A nanobody on an RCK N-terminal domain: substitutions at the binding interface

The target is an RCK N-terminal domain-containing protein, possibly one domain of a longer chain. Its sequence is: MIAIFTVGADEIRIKQMEKIAEAWGFAGKYMDSKILLNDAKKKRFNSVLVMDQEALDDNAKMELKNLGIEIIDFRNKKVLEKKIL

The binder is a nanobody of 124 residues, numbered here sequentially along the chain. The starting sequence is: QVQLQESGGGLVQAGESLRLSCAASGGTISSYGMGWFRQAPGKEREFVASISWSGDSTYAMDFVKGRFTISRDNSKNTLYLQMNSLKPEDTAVYYCAAGDFLGVLVNRSLYDYWGQGTQVTVSS

Co-folded model of the target and the binder:
Amino acid sequence: MIAIFTVGADEIRIKQMEKIAEAWGFAGKYMDSKILLNDAKKKRFNSVLVMDQEALDDNAKMELKNLGIEIIDFRNKKVLEKKIL
Amino acid sequence: QVQLQESGGGLVQAGESLRLSCAASGGTISSYGMGWFRQAPGKEREFVASISWSGDSTYAMDFVKGRFTISRDNSKNTLYLQMNSLKPEDTAVYYCAAGDFLGVLVNRSLYDYWGQGTQVTVSS
């Protein structure tokens, strides 16, 4: 399942991210990295869709990687095309 | 273990409002994410709306957006669903749910605790 991290995204982009997440099994949405990490540790999702990599601070990115959670950048068309399939 | 009980369902006319409540017992809900789901006859249980542990974030499906408002009062250990402008399509059993997470989760498989449901019937 995939969560969306909405920091740096406007309402139109959030709707686009929700539709992408629905194709992969939408878990939920977050706008606070501490809340995201808490639920990641409880295995509530295995991937997170971000507006860009800078939306997450370096510590949050490291903790997600250590948990085996894939960070997917909304702007990376090649990755999105593979995941949508 | 936390136990959830819905109330406030009933028979109403189209265009009317209802407020559903979900009282928790056997534990506090103050550190749980919560949500409302519904199940119409012959259909699968579907997500309606969810709210974060603090109430700071909410999410609702487009088919109820603008009509339904989810809220919580952690001091009363209770979750609410204000349902306005009801339509016959809203007829369903409504379920309260909670899980060991803080955020706004939308998938029923992520919720750990469930109420028994309350019937809402909307006639035209």

The site combines three kinds of surface. Helices supply E18, K19, E22, I35, N38, D39 and K42; strands supply G28, K29 and Y30; loops supply M1, F26, A27, M31, D32 and R44. Acidic, basic and greasy residues therefore lie close together. The nanobody meets them mostly with CDR3. Its D100 pairs with target K42, L102 packs against I35 and N38, and V104 and V106 form backbone-to-backbone hydrogen bonds with K29 and A27. From CDR2, Y59 covers E18, F26 and K29. Structures, contacts and verdicts on binding all come from computation, not from the bench. Each mutant is compared with the template, the best design so far.

Y59N together with G103A: predicted to be a much worse binder. In the template, Y59 of CDR2 hydrogen-bonds to target E18 and packs on E18, F26 and K29, while G103 of CDR3 offers a backbone hydrogen bond to D39. Neither new residue is placed with confidence in the model. Asparagine is smaller than tyrosine and has no aromatic ring, which may cost contact, but the pair cannot be separated here. The template stays as it was.

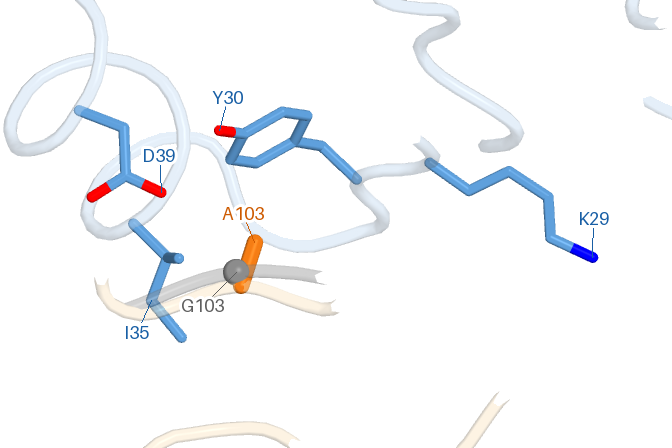
G103A near target residues K29, Y30, I35 and D39, with the old side chain in gray, the new one in orange and the target in blue. Throughout, dashed lines are the polar contacts of just the one model drawn; some don't hold up in repeat predictions, and the text doesn't count them.

Predicted binding affinity following S109G turns out unchanged. S109 lies in CDR3 and makes only slight contact with target M1; the glycine makes no lasting contact at all. Removing so small a side chain from the fringe of the interface probably gives up little. The substitution is not carried forward.

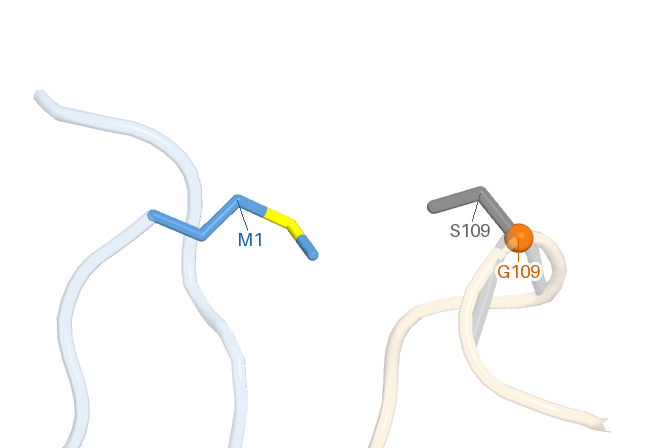
S109G beside target residue M1.

Binding of the target by this binder after G103W is predicted to deteriorate severely. G103, in CDR3, has no side chain and reaches D39 through its backbone. Tryptophan puts the largest of all side chains at that point, and the model no longer settles on a reliable position for it. Bulk is the likely problem, and this time the substitution stands alone. The template keeps G103.

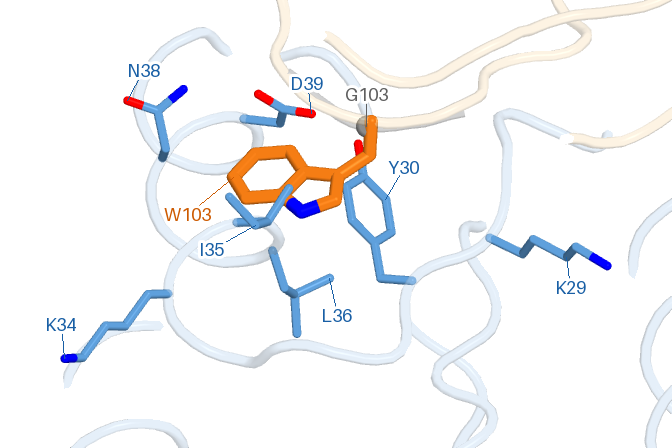
G103W laid onto the template's pose, near target residues K29, Y30, K34, I35, L36, N38 and D39.

L110D: a better binder, by prediction. L110 of CDR3 packs on M1, A27 and R44 of the target; D110 gives up that packing and forms a salt bridge with R44. An acid facing an arginine is a natural match, and this probably contributes to the gain. Other contacts move too: T58 gains a backbone hydrogen bond to K29, Y59 one to E22 through its side chain, and D62 a salt bridge with K19, while some packing by Y59, D100 and L105 is lost. The mutant becomes the template.

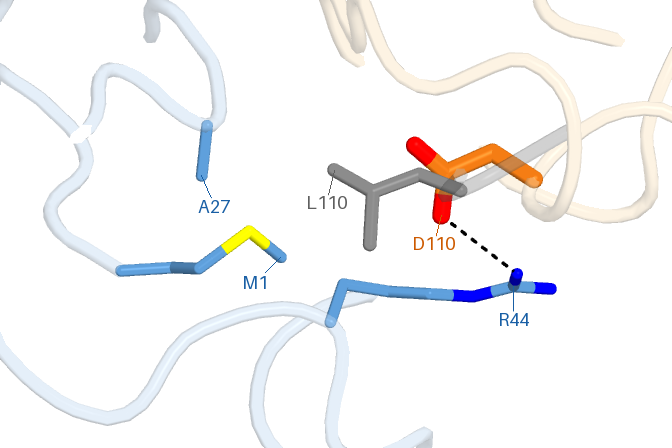
L110D near target residues M1, A27 and R44.

Predicted binding affinity following T58R and D100E, made together, turns out far lower. In the template, T58 of CDR2 holds K29 by a backbone hydrogen bond, and D100 of CDR3 holds K42 by a salt bridge and both K42 and R44 by backbone hydrogen bonds. In the mutant the whole binder shifts on the target, and neither new residue keeps a steady contact. Glutamate preserves the charge of D100 but is longer, and R58 brings a positive charge towards a region containing K29. Which of the two matters more remains open. The template is retained.

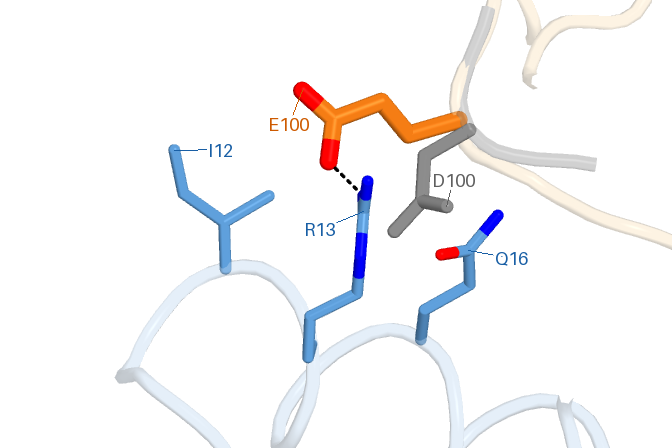
D100E, with the template's binder laid onto the mutant's pose, near target residues I12, R13 and Q16.

Binding of the target by this binder after D100T is predicted to deteriorate greatly. The same CDR3 position is now changed alone. T100 keeps a backbone hydrogen bond to K42 but loses the one to R44, and the salt bridge with K42 is gone. Threonine carries no charge, so it cannot replace the aspartate's attraction to the lysine, a plausible source of the loss. D100 remains in the template.

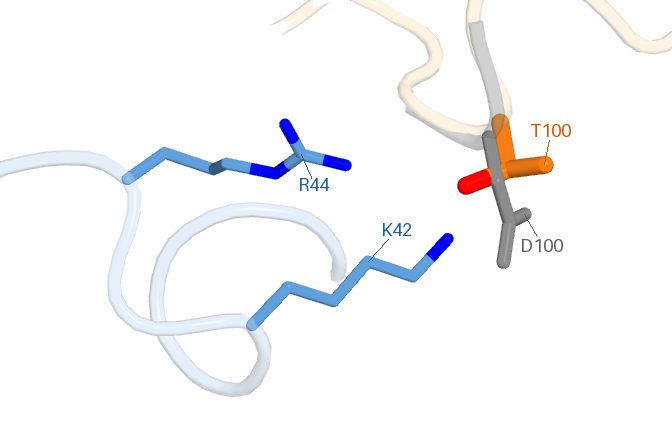
D100T near target residues K42 and R44.

F101Y: a worse binder, by prediction. F101 of CDR3 makes light contact with D39, K42 and R44; Y101 packs on all three more closely. Around it, however, D100 loses its backbone hydrogen bond to R44 and V106 its backbone pairing with A27, although the side chain of N107 gains a hydrogen bond to the backbone of F26. Closer packing at one residue apparently does not repay those losses. The template keeps F101.

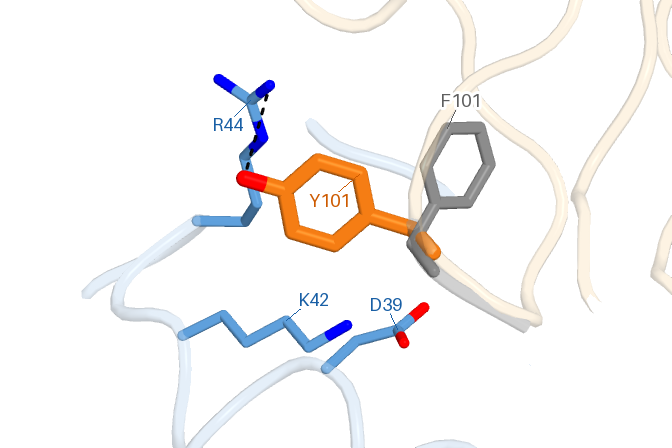
F101Y near target residues D39, K42 and R44.

Predicted binding affinity following D56E turns out unchanged. D56, in CDR2, lies at the edge of M31; the longer E56 packs against it more fully. The charge is the same and the added contact is modest, which fits a neutral result. D56 stays in the template.

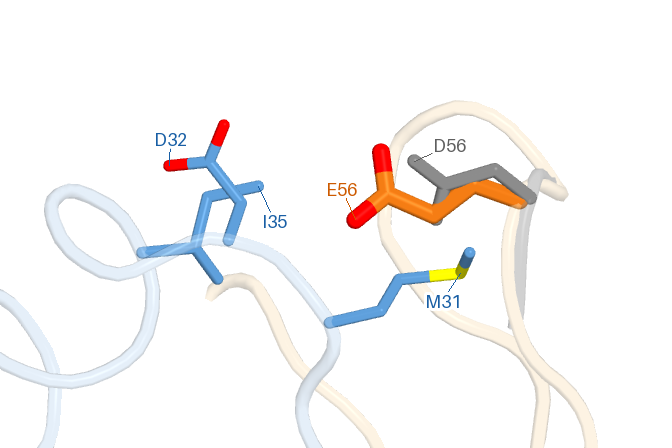
D56E near target residues M31, D32 and I35.

Binding of the target by this binder after L102F is predicted to deteriorate sharply. L102 of CDR3 packs on I35 and N38 and makes a backbone hydrogen bond to D39. F102 is modelled with exactly the same contacts, so these do not explain the loss. The flat, rigid ring may fit this spot less well than the flexible leucine, but that is only a guess. The template keeps L102.

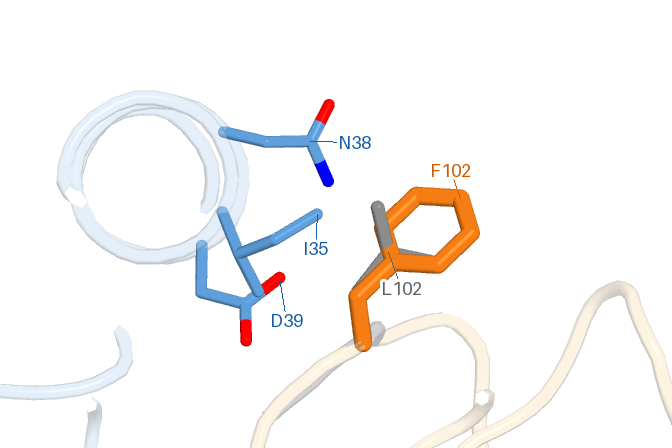
L102F near target residues I35, N38 and D39.

D100Y: predicted to be a far worse binder. Here the CDR3 aspartate, with its salt bridge to K42 and backbone hydrogen bonds to K42 and R44, gives way to a large, neutral aromatic residue. The model finds no trustworthy placement for Y100. As with threonine, the negative charge facing K42 is lost, and bulk may add to the difficulty. D100 again remains.

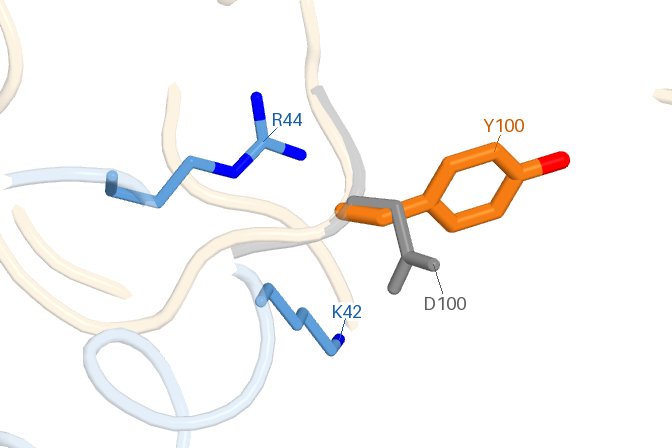
D100Y laid onto the template's pose, near target residues K42 and R44.

Predicted binding affinity following S57A together with L102R turns out higher. At position 57 in CDR2, serine and alanine alike pack on M31. At position 102 in CDR3, the arginine keeps the backbone hydrogen bond to D39 but loses the leucine's packing on I35 and N38. A positive side chain near acidic D39 may be favorable, though no salt bridge is modelled, and the gain cannot be assigned to either substitution. Both enter the template.

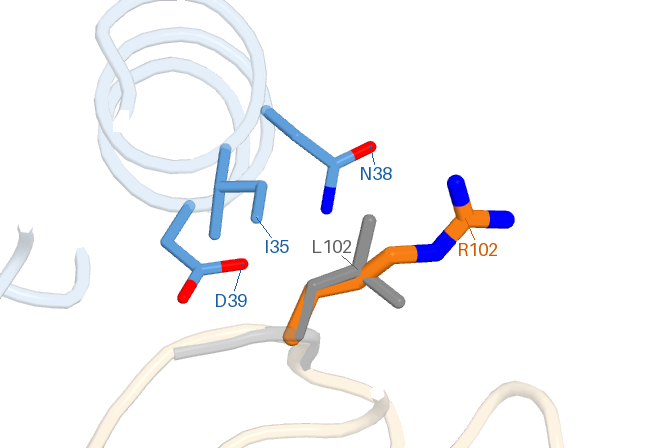
L102R near target residues I35, N38 and D39.

Binding of the target by this binder after W53V is predicted to improve. W53 of CDR2 packs on I35, whereas the much smaller V53 only grazes it. Meanwhile D56 comes close to D32, a pairing of like charges that should not help. The contacts therefore do not account for the improvement; perhaps the tryptophan was a poor fit. V53 joins the template.

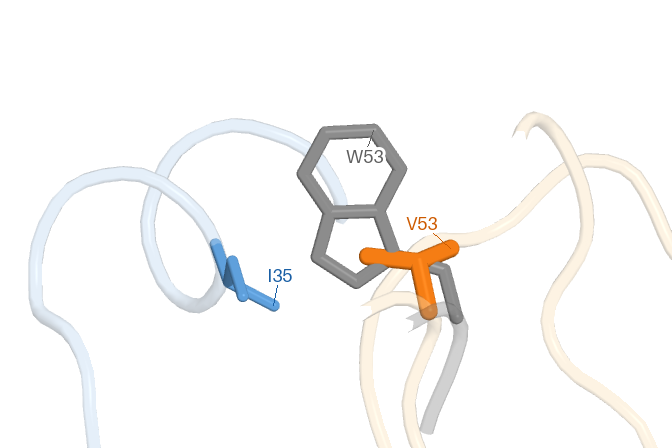
W53V near target residue I35.

A57D together with Y59N: predicted to be a far worse binder. Both positions are in CDR2. D57 still packs on M31, as A57 did. N59 packs on K29 but loses the tyrosine's packing on E18 and F26 and its hydrogen bond to E22. Nearby, D62 also loses its salt bridge with K19. The smaller asparagine covers less of the target, a likely part of the loss, though the effect of D57 is not isolated. Neither substitution is kept.

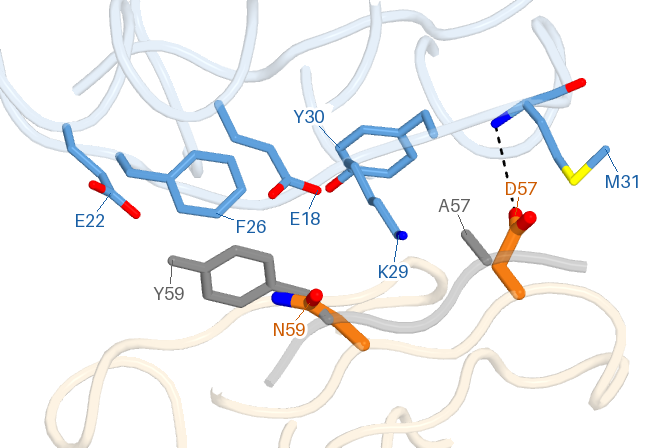
Y59N and A57D near target residues E18, E22, F26, K29, Y30 and M31.

Predicted binding affinity following Y59E turns out far lower. This substitution tests the CDR2 tyrosine by itself. E59 still packs on F26 and gains a salt bridge with K29, but it sits close to E18, which carries the same negative charge, and the hydrogen bond to E22 is lost. Repulsion in this acidic corner probably outweighs the new salt bridge. Contacts from D62 to K19, R102 to I35 and V106 to A27 are lost as well. Y59 stays.

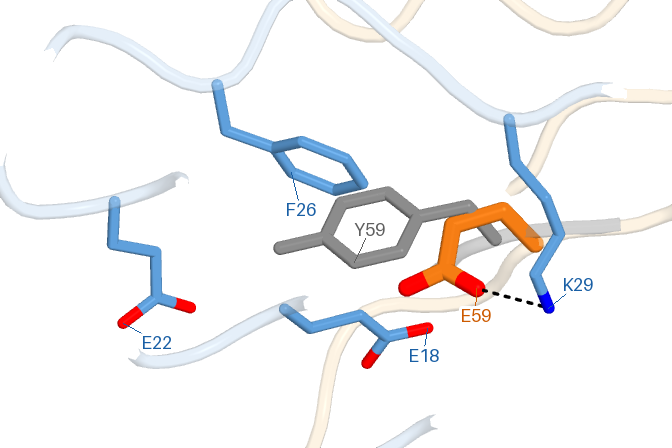
Y59E near target residues E18, E22, F26 and K29.

Binding of the target by this binder after S54D and G103F, made together, is predicted to deteriorate severely. S54 of CDR2 makes only marginal contact with I35, while G103 of CDR3 supplies its backbone hydrogen bond to D39. Neither replacement can be positioned reliably. A large ring at 103 is a likely obstacle, given the result with tryptophan there, but the share due to D54 is unknown. The template is unchanged.

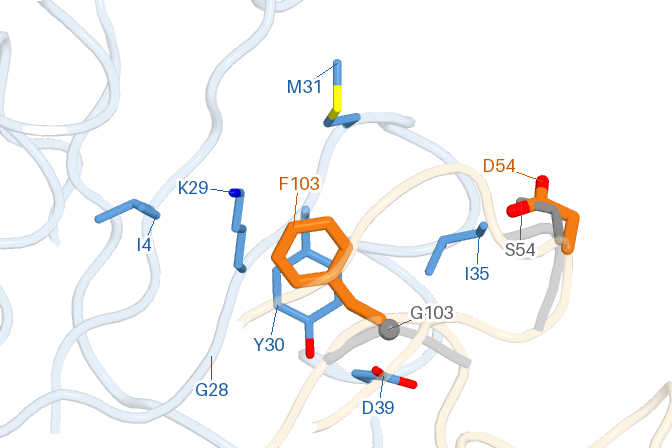
G103F and S54D laid onto the template's pose, near target residues I4, G28, K29, Y30, M31, I35 and D39.

V104E: a far worse binder, by prediction. V104 of CDR3 pairs backbone to backbone with K29 and packs on it. The model gives E104 no dependable position. Glutamate could in principle attract the lysine, but it is longer and charged where a compact, greasy side chain had fitted, and that change is probably costly. V104 is kept.

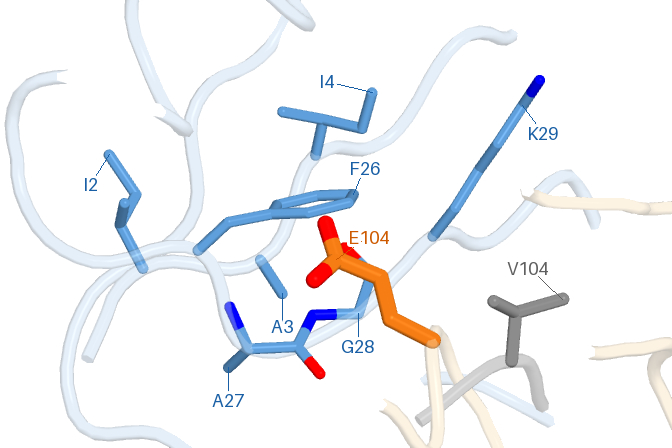
V104E laid onto the template's pose, near target residues I2, A3, I4, F26, A27, G28 and K29.

The overall best design is therefore the last template, which differs from the start by W53V, S57A, L102R and L110D. It is predicted to bind far better than the starting nanobody, with a confidently modelled interface. Its sequence is: QVQLQESGGGLVQAGESLRLSCAASGGTISSYGMGWFRQAPGKEREFVASISVSGDATYAMDFVKGRFTISRDNSKNTLYLQMNSLKPEDTAVYYCAAGDFRGVLVNRSDYDYWGQGTQVTVSS

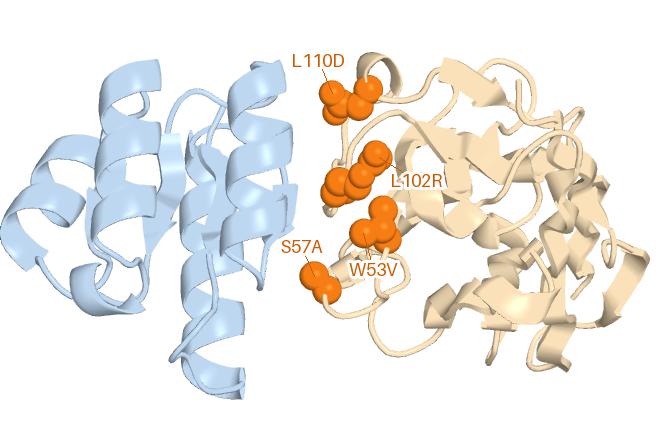
The whole final complex, with the target in pale blue, the binder in pale orange and the side chains that differ from the start as orange spheres.

What this target wants from a binder, as far as the predictions go, is a precise CDR3 supported by a tyrosine from CDR2. At position 100 they favor aspartate, whose short acidic side chain pairs with K42: threonine and tyrosine each fail alone, and glutamate fails alongside T58R. At 103 they favor glycine. Tryptophan is rejected by itself, while alanine and phenylalanine fail only in company, so the case against small side chains is weaker. At 104 a compact, greasy valine suits K29, and glutamate does not.

At 59, tyrosine is the residue to keep. It packs on E18 and F26 and hydrogen-bonds to E22; glutamate fails alone, and asparagine fails in both of its pairings. At 110 an aspartate facing R44 is preferred to leucine. At 102 arginine is accepted, though its benefit is tied to S57A, and phenylalanine is disfavored for reasons the contacts do not show. At 101 phenylalanine is preferred to tyrosine, and at 53 valine to tryptophan, despite the closer packing of the residues rejected.

The edges are more forgiving: S109G and D56E change little. The predictions advise against placing acids beside E18, bulk at 103, or a neutral residue opposite K42. They also caution against judging a substitution by its own contacts alone, since a mutant can gain packing and still be predicted to bind less well.